# Substitutions in a nanobody against a Prunus phosphodiesterase family protein

The binder covers a helical face of the target, the loop that follows it, and a neighbouring patch of strand and loop. This surface mixes exposed aromatic rings with acidic and basic side chains. The target is an RNA ligase/cyclic nucleotide phosphodiesterase family protein from Prunus, and the binder is a 120-residue nanobody. All structures and outcomes here are computed predictions, plausible but untested by experiment.

Target sequence: MENSVQDTLEELLESKDERQTYSLWAIPTDDVSCRIKKLMEGLRAEFGGPKIEPHITLTGSIRMSPDDVLNKFEALEDPIQGYVPKVEAVITRRSYYQCVCILFQQPYFKKMYEILDYCCRHFDMFSHDLPHLALLYGNLTEEKRKRAQEKVSILDESITDLSFPIASVALYKTNYQDKTLKSWEKIAQKILRPR

Starting binder: QVQLQESGGGLVQAGGSLRLSCAASGSFSFIFSTGWYRQAPGKEREFVAGIYFSGNTIYADSVKGRFTISRDNDTVYLQMNSLKPEDTAVYYCAALVLLRDRGRYGDSYWGQGTQVTVSS

This is the structural model for those sequences.
């Protein structure tokens, strides 16, 4: 009986330290998020896909224990420093998670990539992915992807003039085997100071 | 429009060294990051080493102290020392590249891979 209790405690502690998958997200201000959600809803009404919280991934696929990732997140300094991304284009990709995406303008100083470099190094991660905000997840045919891209302009004709002030950074637990995103959950968030 | 070509793979005895190269060619303006990945038969592809445009480097724990990534212009090198049989895999480079056409869009590109075999 006593050995069974001790074995159970050790299993619980080991499970508690087991590595999970996380993402660090930049979250736009509420007004931008609301505008993007309306656009996303219009796209989903025609093309399907799960409901997505508007975000820019700063570091994805982080493999750490829950305690380690929280310690790293708590130690993270404001990576945005008041930088405001601006829309460059809407594109499509064959990738499920990037079926229709917003890409952001690159300033002279490559600021967006410097932010990603800092965040990825902070979490001991490497990234070769383009900074983006996904509008639609899905496995669409090429023809449907082109229609979805065109639909963005119909649903929000001024989207390419949009600036994306960042209100917070958030840590999410993710599961790439769950295409519904129902298991994805916000673990922690840091509200960034206004400039 | 952008091609990544790996080279430098081959057969080597345990304890030996190899130097892999990843050369980028085609129409592009800037390489933001280049990484090496590897895949052994029956296993998932795994990260090995990466270098950012800043010159900063990241290594997987399994290769720290044995492998060194470096960059010279548009070519990235992976110096692999103290090779072990478990380093046997197809090695792929991948890069995030800003395309020259409009200078505003980027994409990620993968090489076709180079075989590294470490005999005991």
């Amino acid at each position: 009986m006593e050995n069974s209790v001790q074995d159970t405690l050790e299993e619980l502690l080991e499970s508690k330290d087991e590595r999970q998958t996380y993402s660090l997200w930049a979250i736009p201000t509420d007004d931008v998020s609301c505008r993007i959600k309306k656009l996303m809803e219009g796209l989903r009404a025609e093309f399907g896909g799960p409901k997505i919280e508007p975000h820019i991934t700063l570091t994805g696929s982080i493999r750490m224990s829950p305690d380690d990732v929280l310690n790293k997140f708590e130690a993270l300094e404001d990576p945005i420093q008041g930088y405001v991304p601006k829309v460059e284009a809407v594109i499509t990709r064959r990738s499920y998670y990037q079926c229709v995406c917003i890409l952001f303008q690159q300033p002279y100083f490559k600021k967006m990539y410097e932010i990603l470099d800092y965040c990825c190094r902070h979490f001991d991660m490497f990234s070769h992915d383009l900074p983006h905000l996904a509008l639609l997840y899905g496995n669409l045919t090429e023809e449907k992807r082109k229609r979805a891209q065109e639909k963005v302009s119909i649903l929000d004709e001024s989207i390419t003039d949009l600036s994306f002030p960042i209100a917070s950074v958030a840590l999410y637990k993710t599961n790439y085997q769950d295409k519904t995103l129902k298991s994805w959950e916000k673990i922690a968030q840091k509200i960034l100071r206004p400039r | 429009q952008v091609q990544l070509q790996e080279s430098g793979g081959g057969l080597v005895q345990a304890g030996g060294s190899l130097r892999l190269s990843c050369a980028a060619s085609g129409s592009f303006s800037f390489i933001f990051s280049t990484g090496w990945y590897r895949q052994a038969p029956g296993k998932e592809r795994e990260f090995v080493a990466g270098i950012y445009f800043s010159g900063n480097t990241i290594y997987a724990d399994s290769v720290k102290g044995r492998f060194t990534i470096s960059r010279d212009n548009d070519t990235v090198y992976l110096q692999m020392n103290s090779l072990k049989p478990e380093d046997t895999a197809v090695y792929y480079c991948a890069a995030l590249v800003l395309l020259r056409d409009r200078g505003r869009y980027g994409d990620s590109y993968w090489g076709q891979g180079t075989q590294v075999t470490v005999s005991s």

Numbering runs sequentially along each chain and follows no antibody scheme. At the start, the binder's CDR1 and CDR2 loops meet the target helix from Lys110 to Arg121, along with Phe126 beyond it. CDR3 and the framework surround target His128, and CDR3 also reaches target Glu88, Arg93 and Leu103. Each design is built on and compared with the template, meaning the best sequence so far.

## Design 1: Y105K

The predicted affinity of the Y105K variant, set against the template, comes out behind. In CDR3, Tyr105 rests against target Glu88 and Leu103, whereas the lysine design has no reliable placement. Lysine could in principle pair with the glutamate, but the ring's broad surface seems more useful. Tyr105 stays.

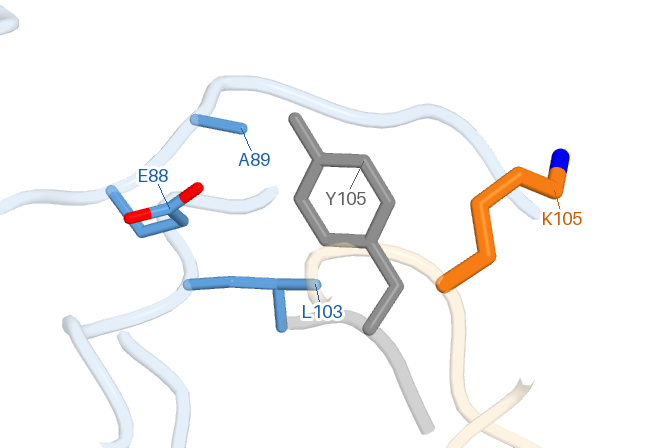
Y105K beside target Glu88, Ala89 and Leu103, with the old side chain gray, the new one orange and target residues blue. Throughout, dashed lines are the polar contacts of just the one model drawn; some don't hold up in repeat predictions, and the text doesn't count them.

## Design 2: L96I and R104P

With L96I and R104P, both in CDR3, modelled binding is weaker than the template's. Ile96 keeps contact with target His128, Asp129 and Leu130 but loses Tyr113. Pro104 touches target Ala89 in place of arginine's salt bridge to Glu88. The binder also shifts, taking CDR1 off target Lys110. Either substitution could be responsible, and neither is kept.

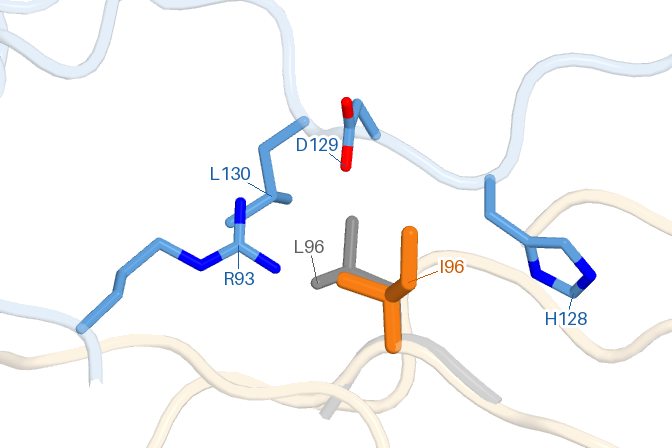
L96I near target Arg93, His128, Asp129 and Leu130, with the old binder laid onto the new pose.

## Design 3: G35S

The takeaway for G35S is that predicted binding deteriorates sharply. Gly35 in CDR1 only grazes target Phe126, and with serine the binder finds no dependable orientation. There may be no room here for even a small side chain. Glycine stays.

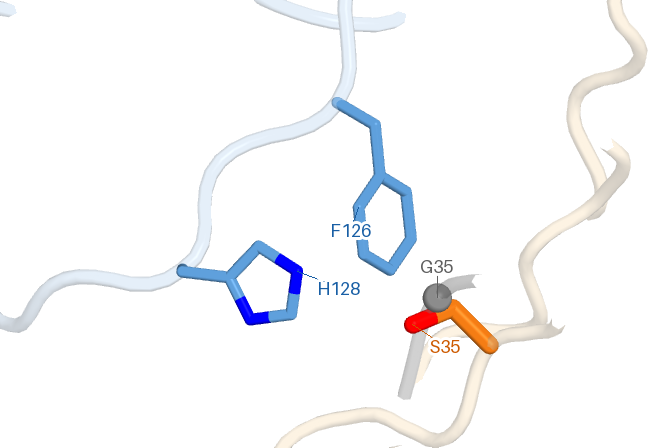
G35S with target Phe126 and His128.

## Design 4: D107A

Following D107A, the binder is predicted to hold the target more weakly. Asp107 in CDR3 forms a salt bridge with target Arg93, while alanine merely brushes Leu130. New contacts elsewhere, including a hydrogen bond from binder Ser108 to the target His128 backbone, apparently fail to repay the lost charge pair. The template stands.

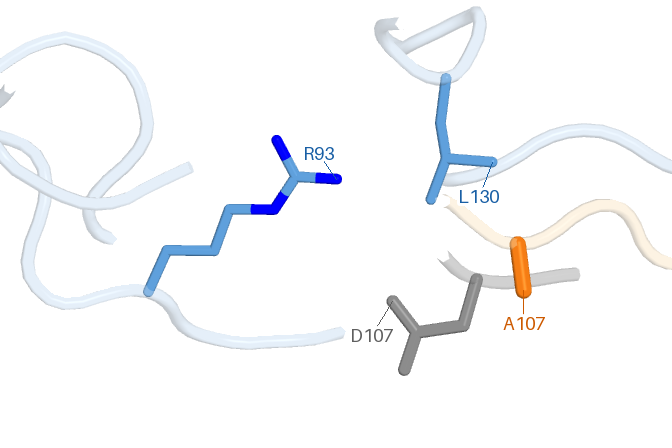
D107A with target Arg93 and Leu130.

## Design 5: L96A

L96A is expected to improve binding. Leu96 in CDR3 lies against target Tyr113, His128, Asp129 and Leu130. Alanine keeps only His128 and Leu130, but its backbone now hydrogen-bonds to that of His128, probably because a smaller side chain lets the main chains approach. Binder Ile58 and Leu98 also gain contact with target Phe126 and Gln106, respectively. This design becomes the template.

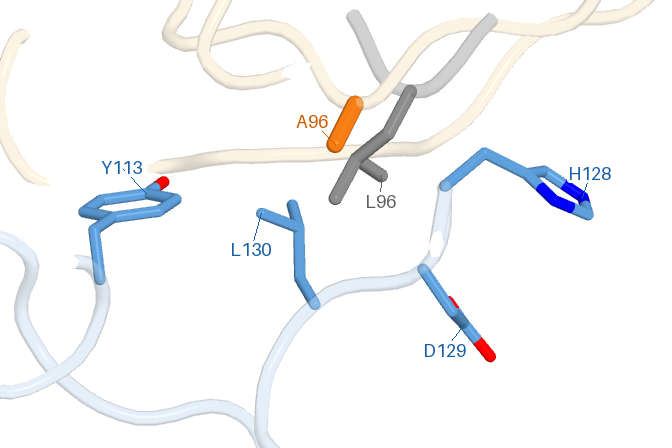
L96A among target Tyr113, His128, Asp129 and Leu130.

## Design 6: F30W

In modelled binding, the F30W variant is essentially unchanged. In the template, Phe30 of CDR1 skims target Tyr108, while the larger tryptophan lies against Lys110 and Tyr113. The added contact brings no clear benefit, and Phe30 stays.

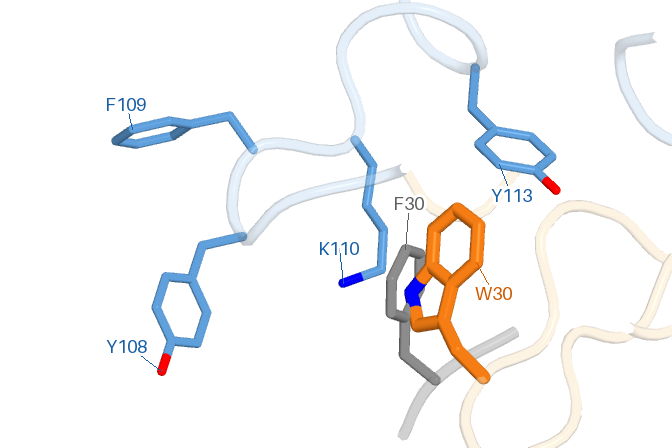
F30W near target Tyr108, Phe109, Lys110 and Tyr113.

## Design 7: I51P and S108L

The computed affinity of the I51P and S108L variant falls far behind the template's. Ile51 in CDR2 hardly reaches target Phe126, and Ser108 in CDR3 sits against target His128. The variant cannot be placed with confidence. Proline may distort the start of CDR2, or leucine may crowd the histidine, but the effects cannot be separated. Both are dropped.

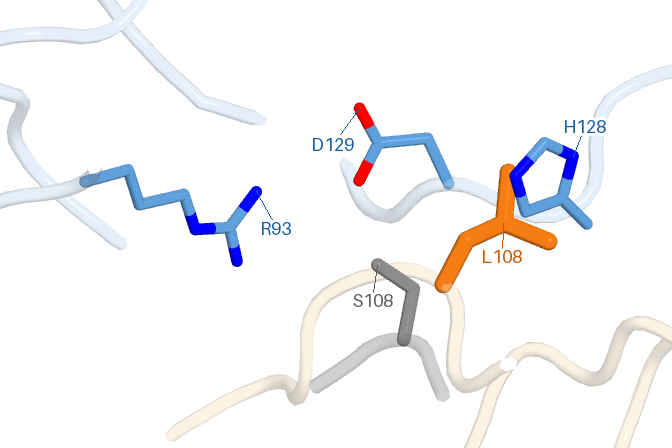
S108L near target Arg93, His128 and Asp129, with the variant laid onto the template's pose.

## Design 8: F30V and G35F

For the CDR1 pair F30V and G35F, predicted binding is much weaker than the template's. Val30 loses a faint contact with target Tyr108. Phe35 reaches target His128, but the binder moves: its Ser33 and Tyr52 leave target Phe126, and Ser33 loses its hydrogen bond to the target Ser127 backbone. Crowding at binder position 35 would agree with G35S, although valine may contribute. Neither is kept.

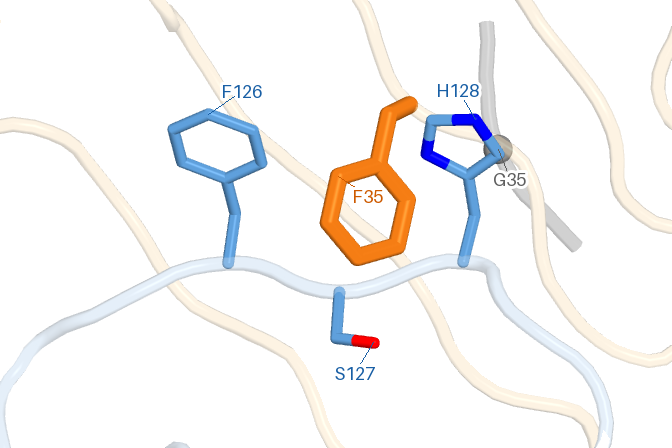
G35F with target Phe126, Ser127 and His128.

## Design 9: F32A and Y52F

For F32A with Y52F, the prediction is that binding improves. In CDR1, Ala32 still touches target Tyr113 despite losing the ring. In CDR2, Phe52 gives up tyrosine's hydrogen bond to the target Ser127 backbone, keeps Asp117, Arg121 and Phe126, and adds Cys120. A plain ring may suit this partly nonpolar spot, though neither substitution is tested alone. Both enter the template.

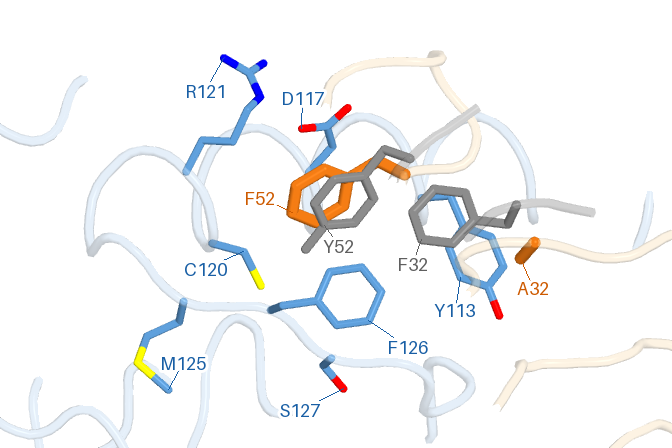
Y52F and F32A with target Tyr113, Asp117, Cys120, Arg121, Phe126 and Ser127.

## Design 10: A32L and V97I

Following A32L and V97I, the binder is modelled to bind more strongly. Leu32 in CDR1 stays on target Tyr113, and Ile97 in CDR3, like valine, scarcely meets target Leu130. The gains lie elsewhere: binder Ser33 and Phe52 now rest against target Tyr113, and Ser33 also hydrogen-bonds to it. The pair may help the loops settle around that ring. Both are carried forward.

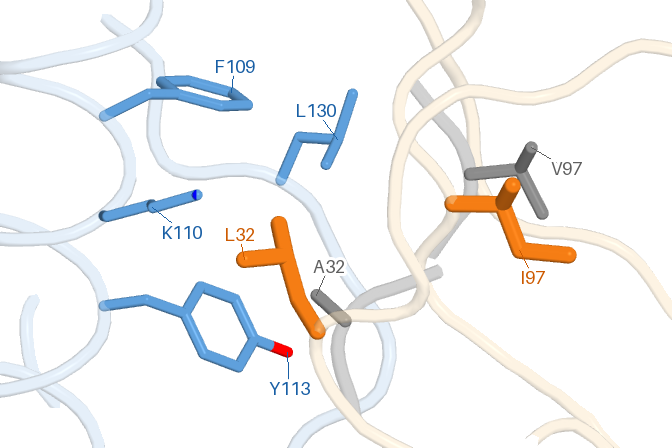
A32L and V97I with target Phe109, Lys110, Tyr113 and Leu130.

## Design 11: S33P and Y105V

S33P with Y105V is expected to weaken binding. Pro33 in CDR1 still touches target Tyr113 and Phe126, but lacks serine's hydrogen bonds to Tyr113 and the Ser127 backbone. In CDR3, Val105 only grazes target Glu88 and Leu103, which tyrosine covers. Either loss could matter, and the template stands.

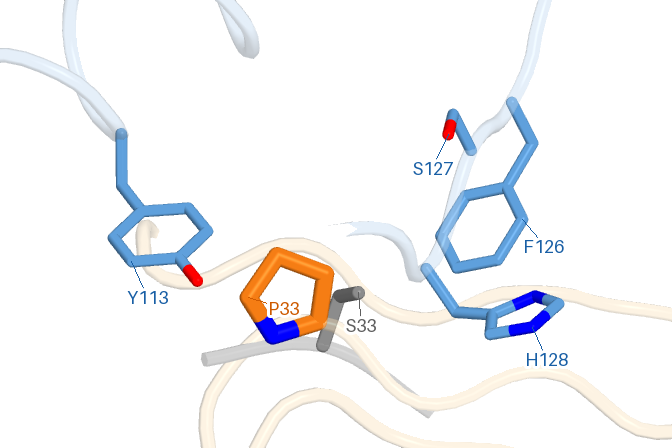
S33P with target Tyr113, Phe126, Ser127 and His128.

## Design 12: S29D and Y105R

In predicted binding, the S29D and Y105R variant is impaired. Ser29 in CDR1 lightly touches target Gln106, and Tyr105 in CDR3 covers target Glu88 and Leu103. Neither replacement holds a consistent contact. As with Y105K, a positive charge seems a poor exchange for the ring, though Asp29 may share the cost. Both are dropped.

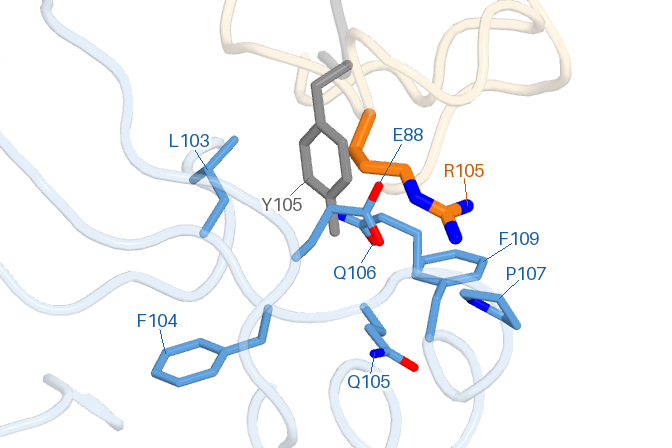
Y105R near target Glu88, Leu103, Gln106 and Phe109.

## Design 13: G106D

Set against the template, the modelled affinity of G106D comes out far behind. This CDR3 position keeps its backbone hydrogen bond to target Arg93. Further away, binder Phe52 and Ala96 lose target Tyr113, and binder Ser108 loses its bond to the target His128 backbone. Glycine may permit a loop shape that aspartate resists, since the local contact does not explain the drop. Gly106 stays.

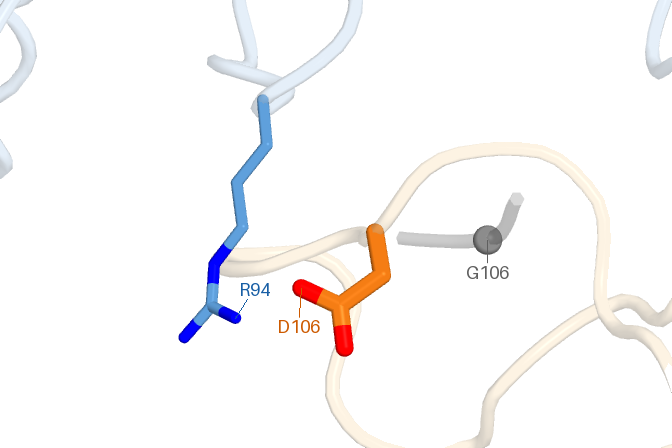
G106D near target Arg94, with the old binder laid onto the new pose.

## Design 14: S33Y and I51T

With S33Y and I51T, computed binding is far weaker than the template's. Ser33 in CDR1 fits against target Tyr113 and Phe126, while Ile51 in CDR2 has little target contact. No convincing bound arrangement emerges for the variant. Tyrosine is plausibly too large for serine's space, but threonine could also disturb CDR2. Neither is kept.

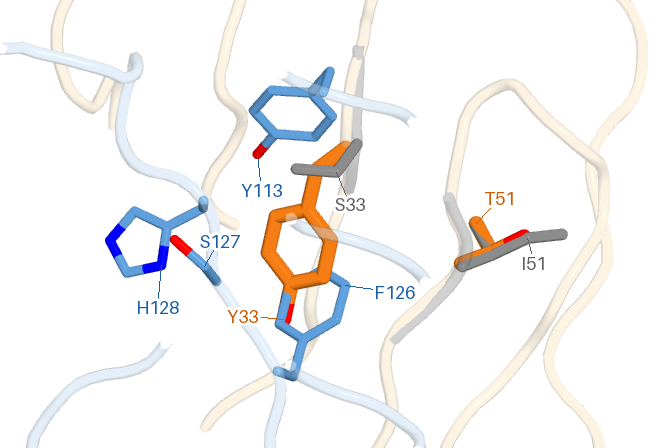
S33Y and I51T near target Tyr113, Phe126, Ser127 and His128, with the variant laid onto the template's pose.

## Design 15: I51M and F53A

The takeaway for I51M and F53A, both in CDR2, is that predicted binding deteriorates. Met51 remains marginal to target Phe126. Ala53 keeps target Tyr113 and adds a backbone hydrogen bond to it, but loses Glu114, while binder Ser33 and Ala96 lose their hold on that tyrosine. The Phe53 ring may support this cluster, although methionine's part is unresolved. The template stands.

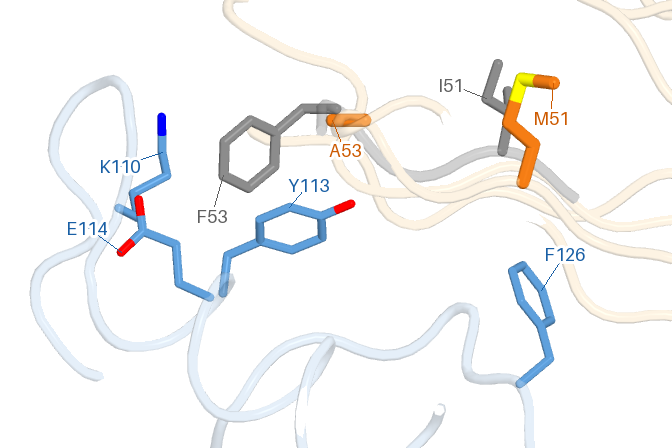
F53A and I51M with target Lys110, Tyr113, Glu114 and Phe126.

## Design 16: S33T

Following S33T, the binder is predicted to bind more weakly. Threonine preserves this CDR1 position's contact with target Phe126 and its hydrogen bond to the Ser127 backbone, but loses Tyr113 altogether. Binder Ser108 also loses its hydrogen bonds to target His128. Even an added methyl group appears to upset the fit, so serine stays.

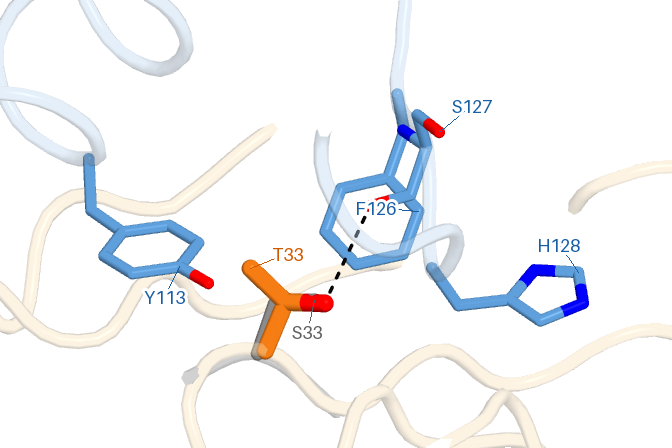
S33T with target Tyr113, Phe126, Ser127 and His128.

## Design 17: I58E

I58E is expected to weaken binding. Ile58 in CDR2 lies against target Arg121 and Met125. Glutamate still touches Arg121, without forming a salt bridge, and exchanges Met125 for the like-charged Asp124. Repulsion and lost nonpolar contact are likely costs. Isoleucine stays.

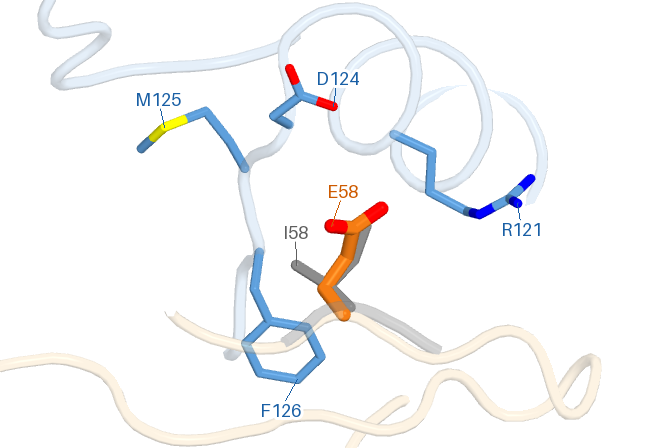
I58E with target Arg121, Asp124, Met125 and Phe126.

## Design 18: G35H and F52M

In modelled binding, the G35H and F52M variant is severely impaired. Gly35 in CDR1 borders target Phe126, and Phe52 in CDR2 spans target Tyr113, Asp117 and Phe126. The variant has no trustworthy pose. This fits the other replacements of Gly35, though losing the Phe52 ring may add to the damage. Both are dropped.

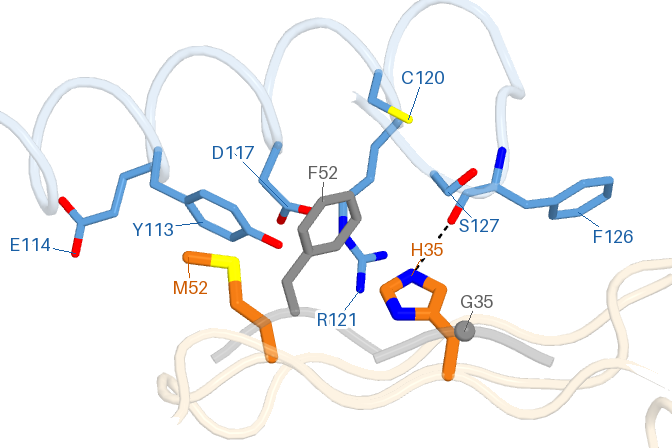
F52M and G35H with target Tyr113, Asp117, Cys120, Arg121 and Phe126.

## The resulting binder

The best sequence overall is design 10, which is predicted to bind far better than the starting nanobody. It carries F32L (by way of alanine), Y52F, L96A and V97I, and its interface is modelled with confidence.

Final binder: QVQLQESGGGLVQAGGSLRLSCAASGSFSFILSTGWYRQAPGKEREFVAGIFFSGNTIYADSVKGRFTISRDNDTVYLQMNSLKPEDTAVYYCAAAILLRDRGRYGDSYWGQGTQVTVSS

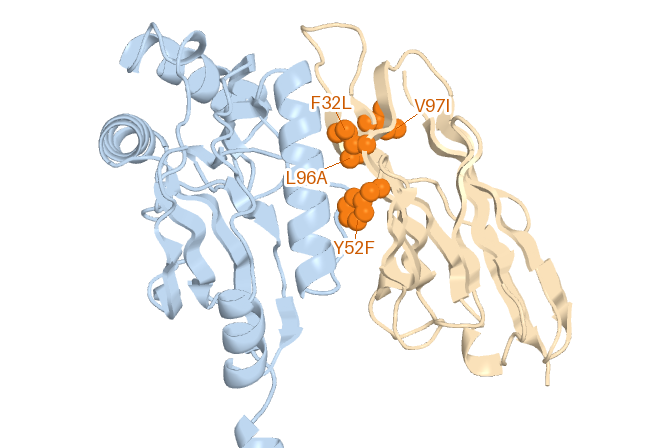
The whole final complex, with the target pale blue, the binder pale orange and side chains that differ from the start as orange spheres.

## What this target wants from a binder

The predictions favor a close fit around three target rings: Tyr113, Phe126 and His128. Small binder residues seem to make this possible. Ser33 hydrogen-bonds to target Tyr113 and the Ser127 backbone, Gly35 appears to leave needed room, and alanine does better than leucine at position 96. Binder Tyr37 and Ser108 hydrogen-bond to target His128, with binder Ala94 and Trp110 alongside.

Around this center, the favored binder has nonpolar side chains: Leu32, Phe52 and Phe53 against target Tyr113, Phe47 against target Phe126, and Ile58 against target Arg121 and Met125. The support for binder Leu32, Phe52, Phe53 and Ile97 comes only from paired substitutions, and the framework contacts are untested. In CDR3, the predictions favor Tyr105 over target Glu88 and Leu103, followed by glycine at 106 and an acidic residue at 107, both engaging target Arg93.

They argue against adding a side chain at binder position 35, enlarging Ser33, placing an acid at 58 or 106, or trading Tyr105 for a positive charge simply because a glutamate is near. Extra bulk at binder position 30 adds contact without a predicted gain in binding.